Client: What is the target, and where does the binder sit on it?

Consultant: It is a bacterial protein containing a DNA-binding domain of the kind found in methylated-DNA-[protein]-cysteine S-methyltransferases. The site is largely helical, with an adjoining loop and the N-terminus alongside.

Client: The target sequence is: MKDLIEEIPKTMEKFMGCAGKMVKPSPNTVADLIANIHSGELATITQLRAQLANDFEVQTACPAAIMKSLVILSKSNPDAPYWRVIKNKGELIAKFPGGLLQHAQLLENEGLKIDPNKKTPVVIDFKSKLSTAFS

The starting binder, a nanobody, is: EVQLVESGGGLVQAGGSLRLSCAASGSISDVIAMGWYRQAPGKQRVVVASILSDGYAFYSNSVKGRFTISRDNAKNTVYLQMNSLKPEDTAVYYCWLLSDDIEDYWGQGTQVTVSS

Modelled complex:
Amino acid sequence: MKDLIEEIPKTMEKFMGCAGKMVKPSPNTVADLIANIHSGELATITQLRAQLANDFEVQTACPAAIMKSLVILSKSNPDAPYWRVIKNKGELIAKFPGGLLQHAQLLENEGLKIDPNKKTPVVIDFKSKLSTAFS
Amino acid sequence: EVQLVESGGGLVQAGGSLRLSCAASGSISDVIAMGWYRQAPGKQRVVVASILSDGYAFYSNSVKGRFTISRDNAKNTVYLQMNSLKPEDTAVYYCWLLSDDIEDYWGQGTQVTVSS
């Protein structure tokens, strides 16, 4: 699978917030990107999108392609730290192997605390744990 | 629908070699990754090696330098060349395939036994 640069479909411009080009990153590109997230740190999907847009000199990155690459890595490459990626408001990702419970366990093993009182589990104080490796 | 046919398992002495193969029936356009997991008695099934449709390969640390995964895209077949085998490589090896819609498919498993 290769990185793909495509025009943003007109039907998606409102969702993407822009027109122009987007990158659909490959699992290899996502693996290299998330390797910069160290134990006890996190990155949001928005942080990854911004970094990829900058790296590929395009307007945005496809969030569905990032999620697909993360799920592929979670099954094919146990060394890639896919579990250190969270949604934009600190939410855990149900699509990872073992669902929300396993995602919470992986983060708790690294010293992060999960709020059990939310409809969707979130990392407590997640903003303070965001990696500074991304632009 | 995808079906996986495995071959190549067996008994071998430590230091020996085996070659596993797994043929997938189905369209290559539906396959994004293939690979091998293994499960030793009392342990979880874990990835050993995987290969993406573009040929990019991943290896667990325990097999790097000893095992080689390869793929024949025309035949939708994945191979695992296992060299320098150790008793700790003893396990049931499962062929694994990941489809484009992120569904896992598993072979029936083949026993690999490495005697000391």

Consultant: Numbering runs sequentially along each chain, without an antibody scheme. The target presents Pro27 and Asn28 on one helical stretch, and Lys68, Val71, Ile72, Leu73, Lys75 and Ser76 on another, with Met1, Asn77, Pro78 and Asp79 in loops. All structures and outcomes here are computed, not measured. Each design is compared with the reference, the best one so far.

Client: Does mutating the binder's Ile102 to Leu, in CDR3, impair binding?

Consultant: No, it is predicted to improve binding. Leucine keeps isoleucine's contacts with the target's Lys68, Val71 and Ile72 and adds a backbone hydrogen bond with Lys75. Moving the side chain's branch point may let the loop settle better against the helix. This becomes the reference.

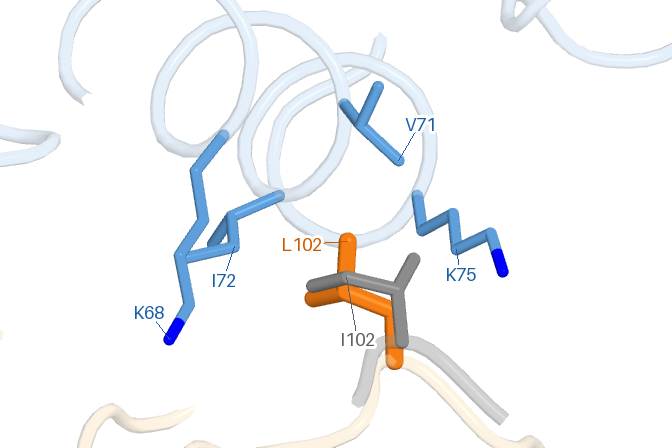
Ile102 to Leu beside the target's Lys68, Val71, Ile72 and Lys75, with the old side chain gray, the new one orange and target residues blue. Only one of the repeated predictions is pictured each time, with dashes for its possible hydrogen bonds; only those that persist from model to model count as bonds in the text.

Client: Say what Trp96 to Leu with Leu98 to Ile, both in CDR3, does to the interaction.

Consultant: It loosens the modelled interaction greatly. In the reference, Trp96 lies against the target's Lys75 and Ser76, and Leu98 against Ile72 and Lys75. The variant has no reliable placement, so I cannot divide the blame. Neither mutation is kept.

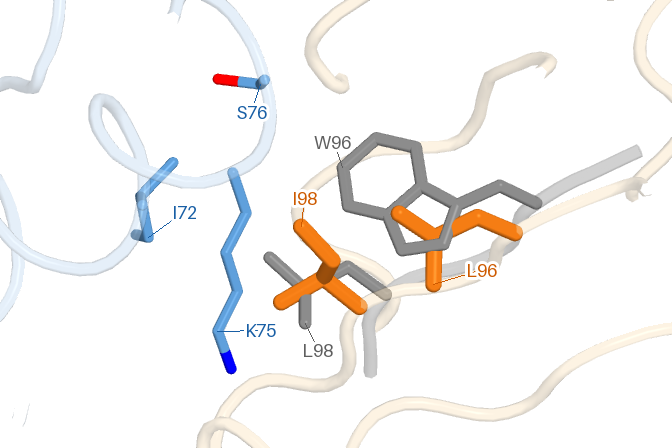
Trp96 to Leu and Leu98 to Ile, with the target's Ile72, Lys75 and Ser76.

Client: Is Ile32 to Phe in CDR1, with Asp54 to Leu in CDR2, expected to increase affinity?

Consultant: No; a large decrease is expected. Phe32 still meets the target's Met1 and Ile72 and also reaches Lys68, while the binder's Asp100 loses its salt bridge to that lysine. Leu54 touches Met1 and Lys2, but its hydrocarbon side chain cannot replace aspartate's hydrogen bond to the Met1 backbone. Either mutation could be responsible, and the reference stands.

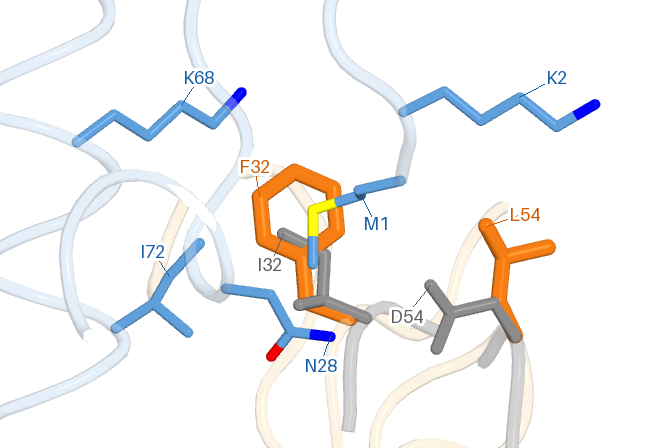
Ile32 to Phe and Asp54 to Leu, with the target's Met1, Lys2, Lys68 and Ile72.

Client: Would a variant with Ser53 to Asp in CDR2 and Asp104 to Tyr in CDR3 bind less well than the reference?

Consultant: Yes, far less well in the prediction, with no dependable bound arrangement. Ser53 only grazes the target's Met1, whereas Asp104 forms a salt bridge with Lys75 that uncharged tyrosine cannot make. That is a plausible cause, though this pair cannot establish it. Both are dropped.

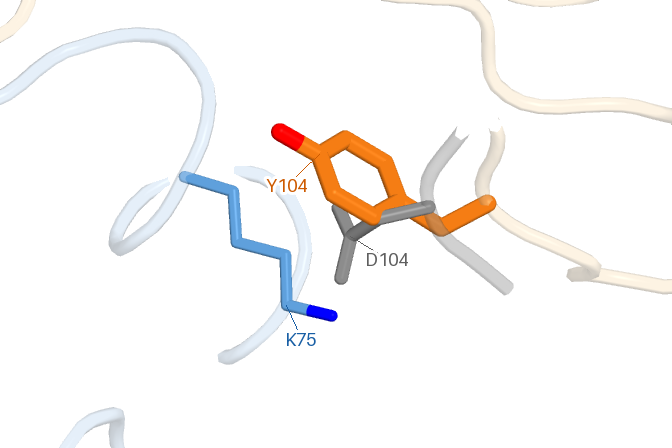
Asp104 to Tyr near the target's Lys75, with the variant laid onto the earlier design's pose.

Client: Does Leu98 to Gly impair binding?

Consultant: Yes, predicted binding is impaired. Leucine covers the target's Ile72 and Lys75; glycine, with no side chain, hardly reaches Ile72. The binder's Leu102 also loses its backbone hydrogen bond with Lys75, and a new one from Ser53 to Met1 evidently does not compensate. Leu98 stays, and seems to supply both nonpolar contact and loop support.

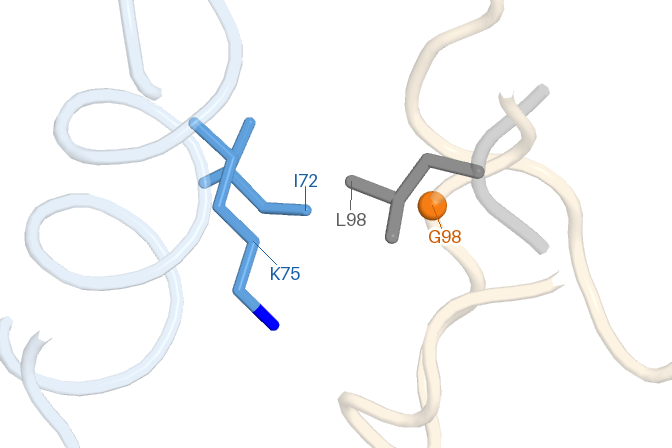
Leu98 to Gly, with the target's Ile72 and Lys75.

Client: What does Ser53 to Asp do by itself?

Consultant: Nothing notable; the modelled interaction holds. Aspartate turns a glancing contact with the target's Met1 into packing and a hydrogen bond to its backbone, yet brings no clear gain, so the reference is unchanged. This points to Asp104 to Tyr as the likely problem in the earlier pair.

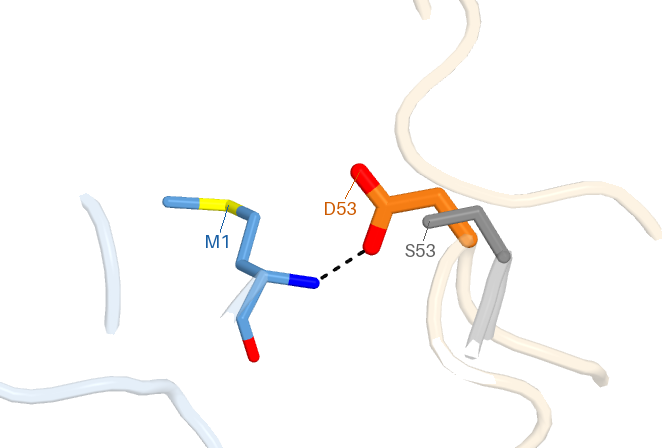
Ser53 to Asp beside the target's Met1.

Client: Is Trp96 to Gln with Asp104 to Glu expected to increase affinity?

Consultant: No; a steep decrease is expected. Gln96 hydrogen-bonds to the backbone of the target's Lys75 but gives up tryptophan's broad contact with Lys75 and Ser76. Glu104 still touches Lys75, without the salt bridge despite its unchanged charge. The binder's Phe58 also loses contact with Ser76, and Leu102 with Lys68. Neither mutation goes forward.

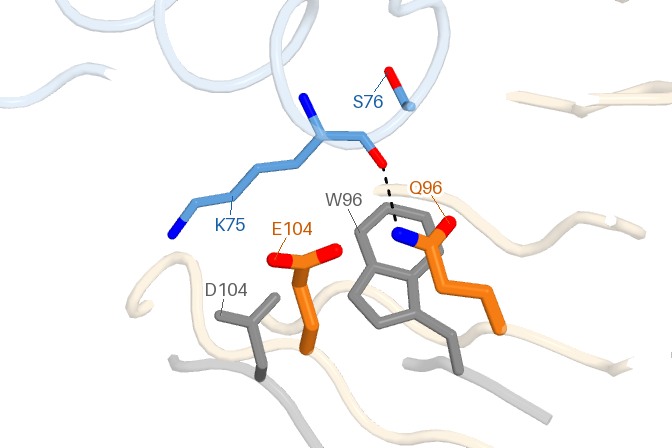
Trp96 to Gln and Asp104 to Glu, with the target's Lys75 and Ser76.

Client: Would Leu52 to Phe in CDR2, with Leu98 to Ile, bind less well?

Consultant: Yes, weaker binding is predicted. Leu52 only skims the target, and Phe52 makes fuller contact with Met1, Pro27 and Ile72. But Ile98 loses leucine's hold on Ile72 and scarcely meets Lys75, and the Leu102 backbone hydrogen bond disappears. The resemblance to Gly98 suggests that position 98 is at fault. The reference stays.

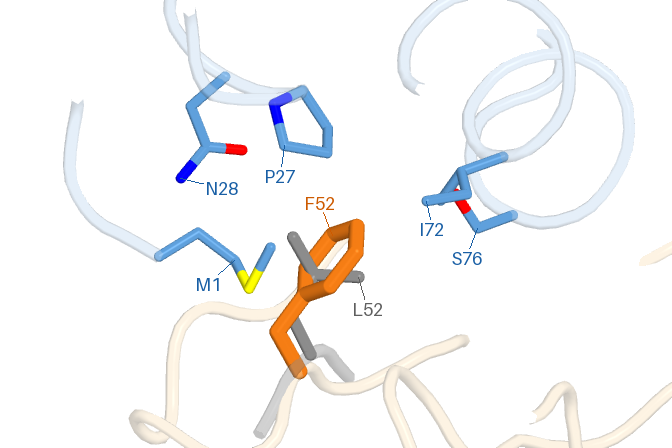
Leu52 to Phe, with the target's Met1, Pro27, Asn28, Ile72 and Ser76.

Client: Does Ser53 to Lys with Leu102 to Asp impair binding?

Consultant: Yes, severely, according to the prediction. Lys53 finds no lasting contact. Asp102 loses leucine's packing against the target's Lys68, Val71 and Ile72, and only brushes Lys75. A carboxylate probably suits this nonpolar patch poorly, although the two effects are not separated. Both are discarded.

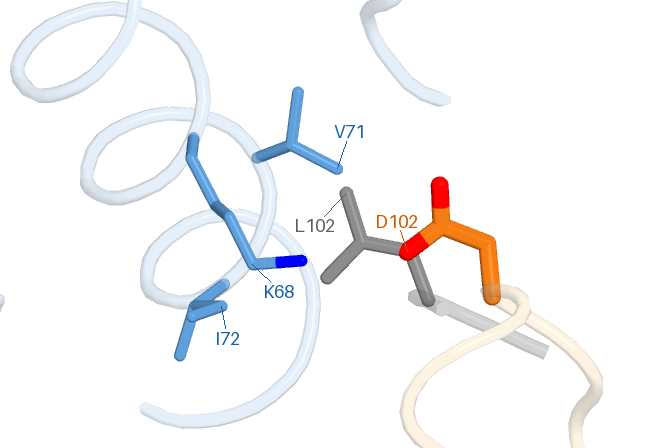
Leu102 to Asp, with the target's Lys68, Val71 and Ile72.

Client: Say what Trp96 to Tyr does to the interaction.

Consultant: It loosens the predicted interaction drastically, leaving no trustworthy docked structure. Tyrosine is aromatic too, but its single ring may not replace tryptophan's larger surface against the target's Lys75 and Ser76. This lone mutation shows how sensitive the position is, and Trp96 stays.

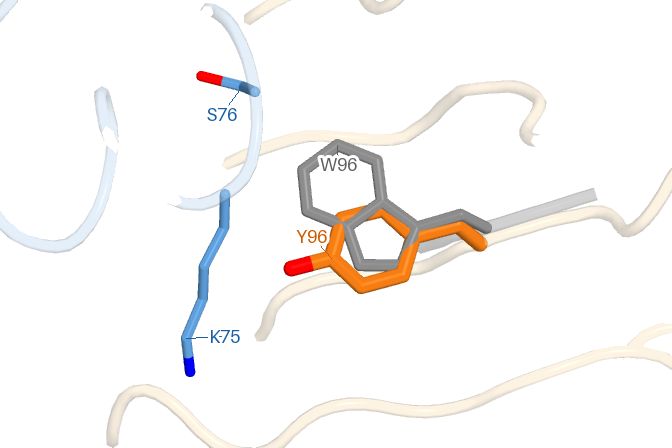
Trp96 to Tyr, with the target's Lys75 and Ser76.

Client: Is Leu102 to Phe with Asp104 to Glu expected to increase affinity?

Consultant: No; a large drop is expected, and the binder's position becomes uncertain. Phenylalanine may be too bulky for leucine's place against the target's Lys68, Val71 and Ile72, or glutamate may again miss the Lys75 salt bridge. Neither is retained.

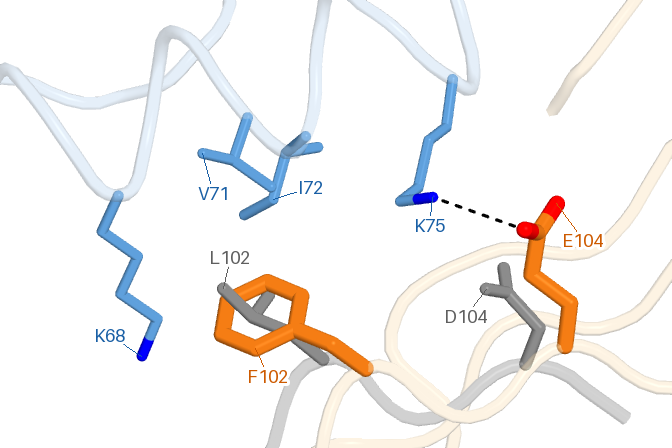
Leu102 to Phe and Asp104 to Glu, with the target's Lys68, Val71, Ile72 and Lys75.

Client: Would Ser50 to Thr with Phe58 to Asp, both in CDR2, bind less well?

Consultant: Yes, it is predicted to bind less well. Threonine preserves serine's packing on the target's Ser76 and the hydrogen bond to its backbone. Phe58 spans Leu73, Ser76 and Asn77, while Asp58 reaches only Asn77. Losing the ring's coverage is the likelier cause, and the reference stands.

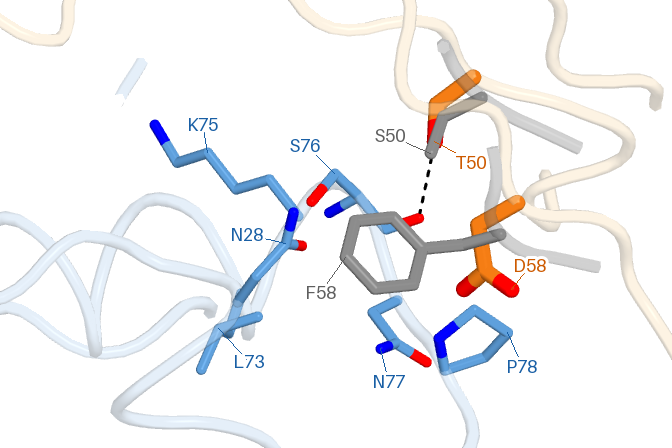
Ser50 to Thr and Phe58 to Asp, with the target's Leu73, Ser76 and Asn77.

Client: Does Asp100 to Tyr, in CDR3, impair binding?

Consultant: No; predicted binding is left intact. The backbone hydrogen bond with the target's Lys68 survives, and tyrosine rests against the lysine in place of the salt bridge, while the binder's Ile32 loses contact with Met1. Packing can apparently stand in for charge here. With no gain, Asp100 stays.

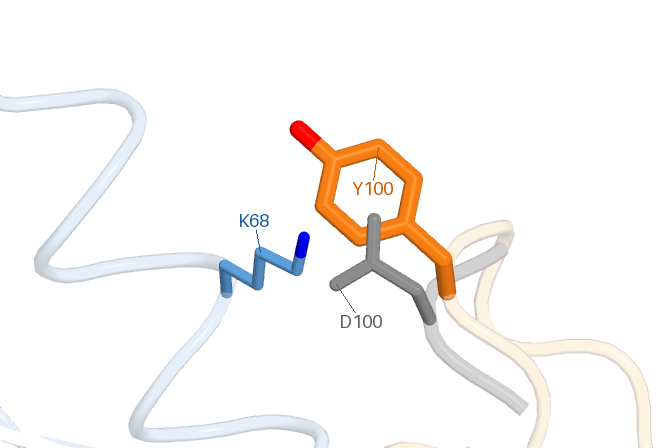
Asp100 to Tyr beside the target's Lys68.

Client: What does Leu102 to Glu do to the interaction?

Consultant: It loosens it sharply in the model. Glutamate abandons the target's Lys68, Val71 and Ile72, loses the backbone hydrogen bond with Lys75, and pairs with Lys95 instead. The binder's Lys64 also gains a salt bridge to Asp79. These charge pairs seem a poor substitute for nonpolar packing, so Leu102 remains.

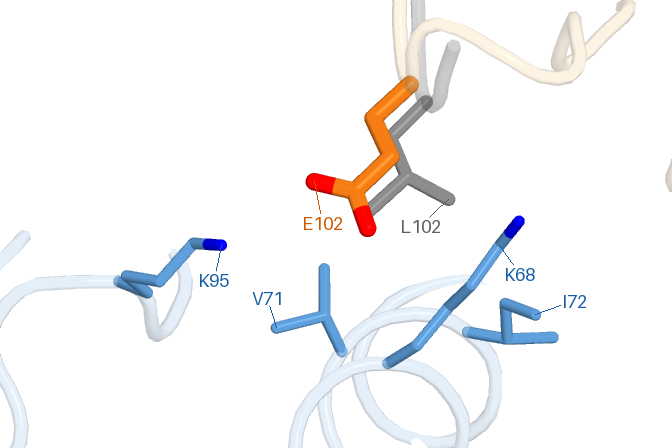
Leu102 to Glu, with the target's Lys68, Val71, Ile72 and Lys95.

Client: Is Leu52 to Ala with Tyr56 to His, both in CDR2, expected to increase affinity?

Consultant: No; a decrease is expected. Alanine loses leucine's light contacts with the target's Pro27, Asn28, Ile72 and Ser76, while histidine touches Asn28 as tyrosine does. Shrinking position 52 may leave a gap, though His56 could contribute. Neither is adopted.

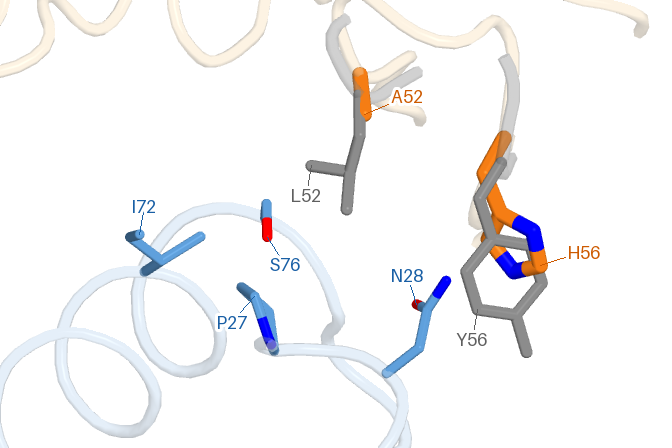
Leu52 to Ala and Tyr56 to His, with the target's Pro27, Asn28, Ile72 and Ser76.

Client: Would Ile32 to Phe with Leu98 to Phe bind less well?

Consultant: Yes, much less well by prediction, with no convincing placement on the target. Both original side chains touch the target's Ile72, so two rings might crowd that spot. The reference keeps Ile32 and Leu98.

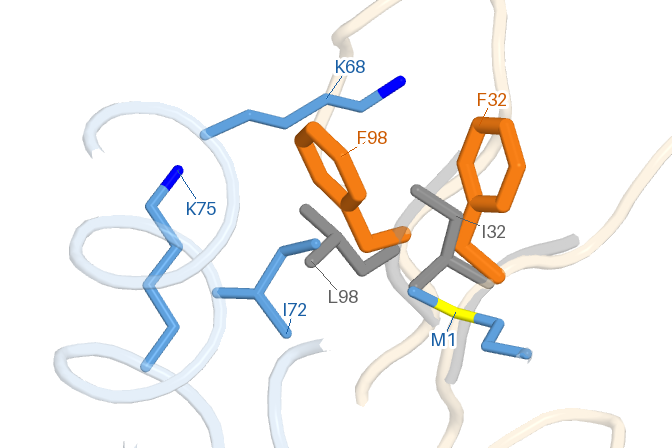
Ile32 to Phe and Leu98 to Phe, laid onto the earlier design's pose, with the target's Met1, Lys68, Ile72 and Lys75.

Client: Does Ser53 to Ile, with Glu103 to Arg in CDR3, impair binding?

Consultant: No, it improves predicted binding. Isoleucine lies against the target's Met1, a suitably nonpolar partner that serine hardly reaches. Position 103 makes no stable target contact with either side chain, and the framework's Lys64 gains a salt bridge to Asp79. Since Asp53 also packs on Met1 without benefit, contacts alone do not settle which mutation helps. Both enter the new reference.

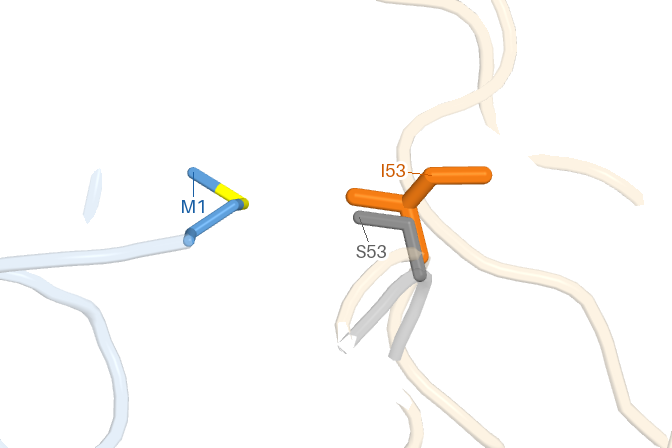
Ser53 to Ile beside the target's Met1.

Client: Say what Leu52 to Tyr with Tyr56 to Leu does to the interaction.

Consultant: It tightens the modelled interaction. Tyr52 replaces faint contacts with packing against the target's Met1, Ile72 and Ser76, plus a hydrogen bond to Ser76. Leu56 largely withdraws from Asn28. The binder also loses Asp54's packing on Met1, Phe58's on Ser76 and Asn61's hydrogen bond to Asp79. A ring that fills space and offers a hydroxyl plausibly outweighs these losses, though its effect is not isolated. Both are kept.

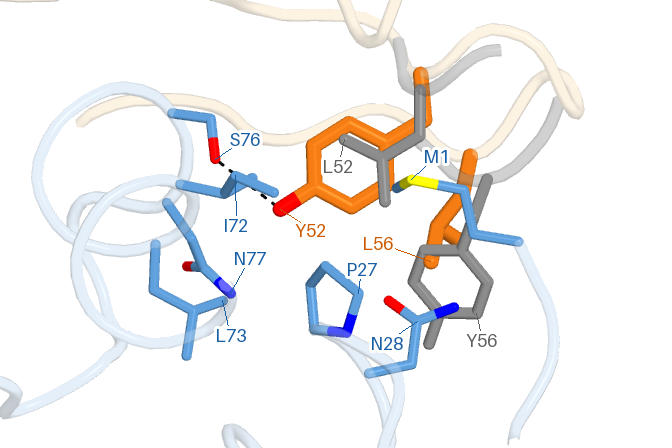
Leu52 to Tyr and Tyr56 to Leu, with the target's Met1, Pro27, Asn28, Ile72 and Ser76.

Client: Which design is best overall?

Consultant: That last one, with a confidently modelled interface and far better predicted binding than the start. It carries Leu52 to Tyr, Ser53 to Ile, Tyr56 to Leu, Ile102 to Leu and Glu103 to Arg.

Its sequence is: EVQLVESGGGLVQAGGSLRLSCAASGSISDVIAMGWYRQAPGKQRVVVASIYIDGLAFYSNSVKGRFTISRDNAKNTVYLQMNSLKPEDTAVYYCWLLSDDLRDYWGQGTQVTVSS

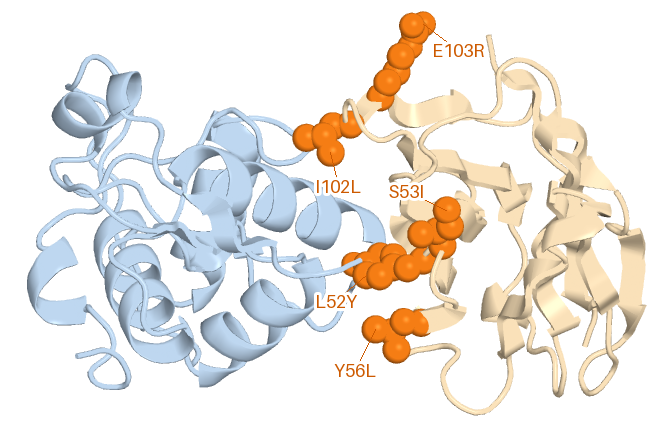
The final complex, with the target pale blue, the binder pale orange and side chains that differ from the start as orange spheres.

Client: So what does this target want from a binder?

Consultant: The predictions favor close, mostly nonpolar coverage of its helix from Lys68 to Ser76. On the binder, that means tryptophan at 96 against Lys75 and Ser76, leucine at 98 against Ile72, and leucine at 102 across Lys68, Val71 and Ile72. They also favor keeping Ile32, Phe58 and an Asp104 paired with Lys75, though those are only changed alongside other mutations.

Around that core, the best design holds target backbone through hydrogen bonds from Tyr37, Ser50 and Asp54. Tyr52 with Leu56, and Ile53 with Arg103, are favored as pairs, and position 100 accepts aspartate or tyrosine.

The predictions argue against smaller side chains at 96, replacing leucine at 98, and acidic residues at 102. They also caution against pursuing extra hydrogen bonds or salt bridges at the expense of packing on that helix.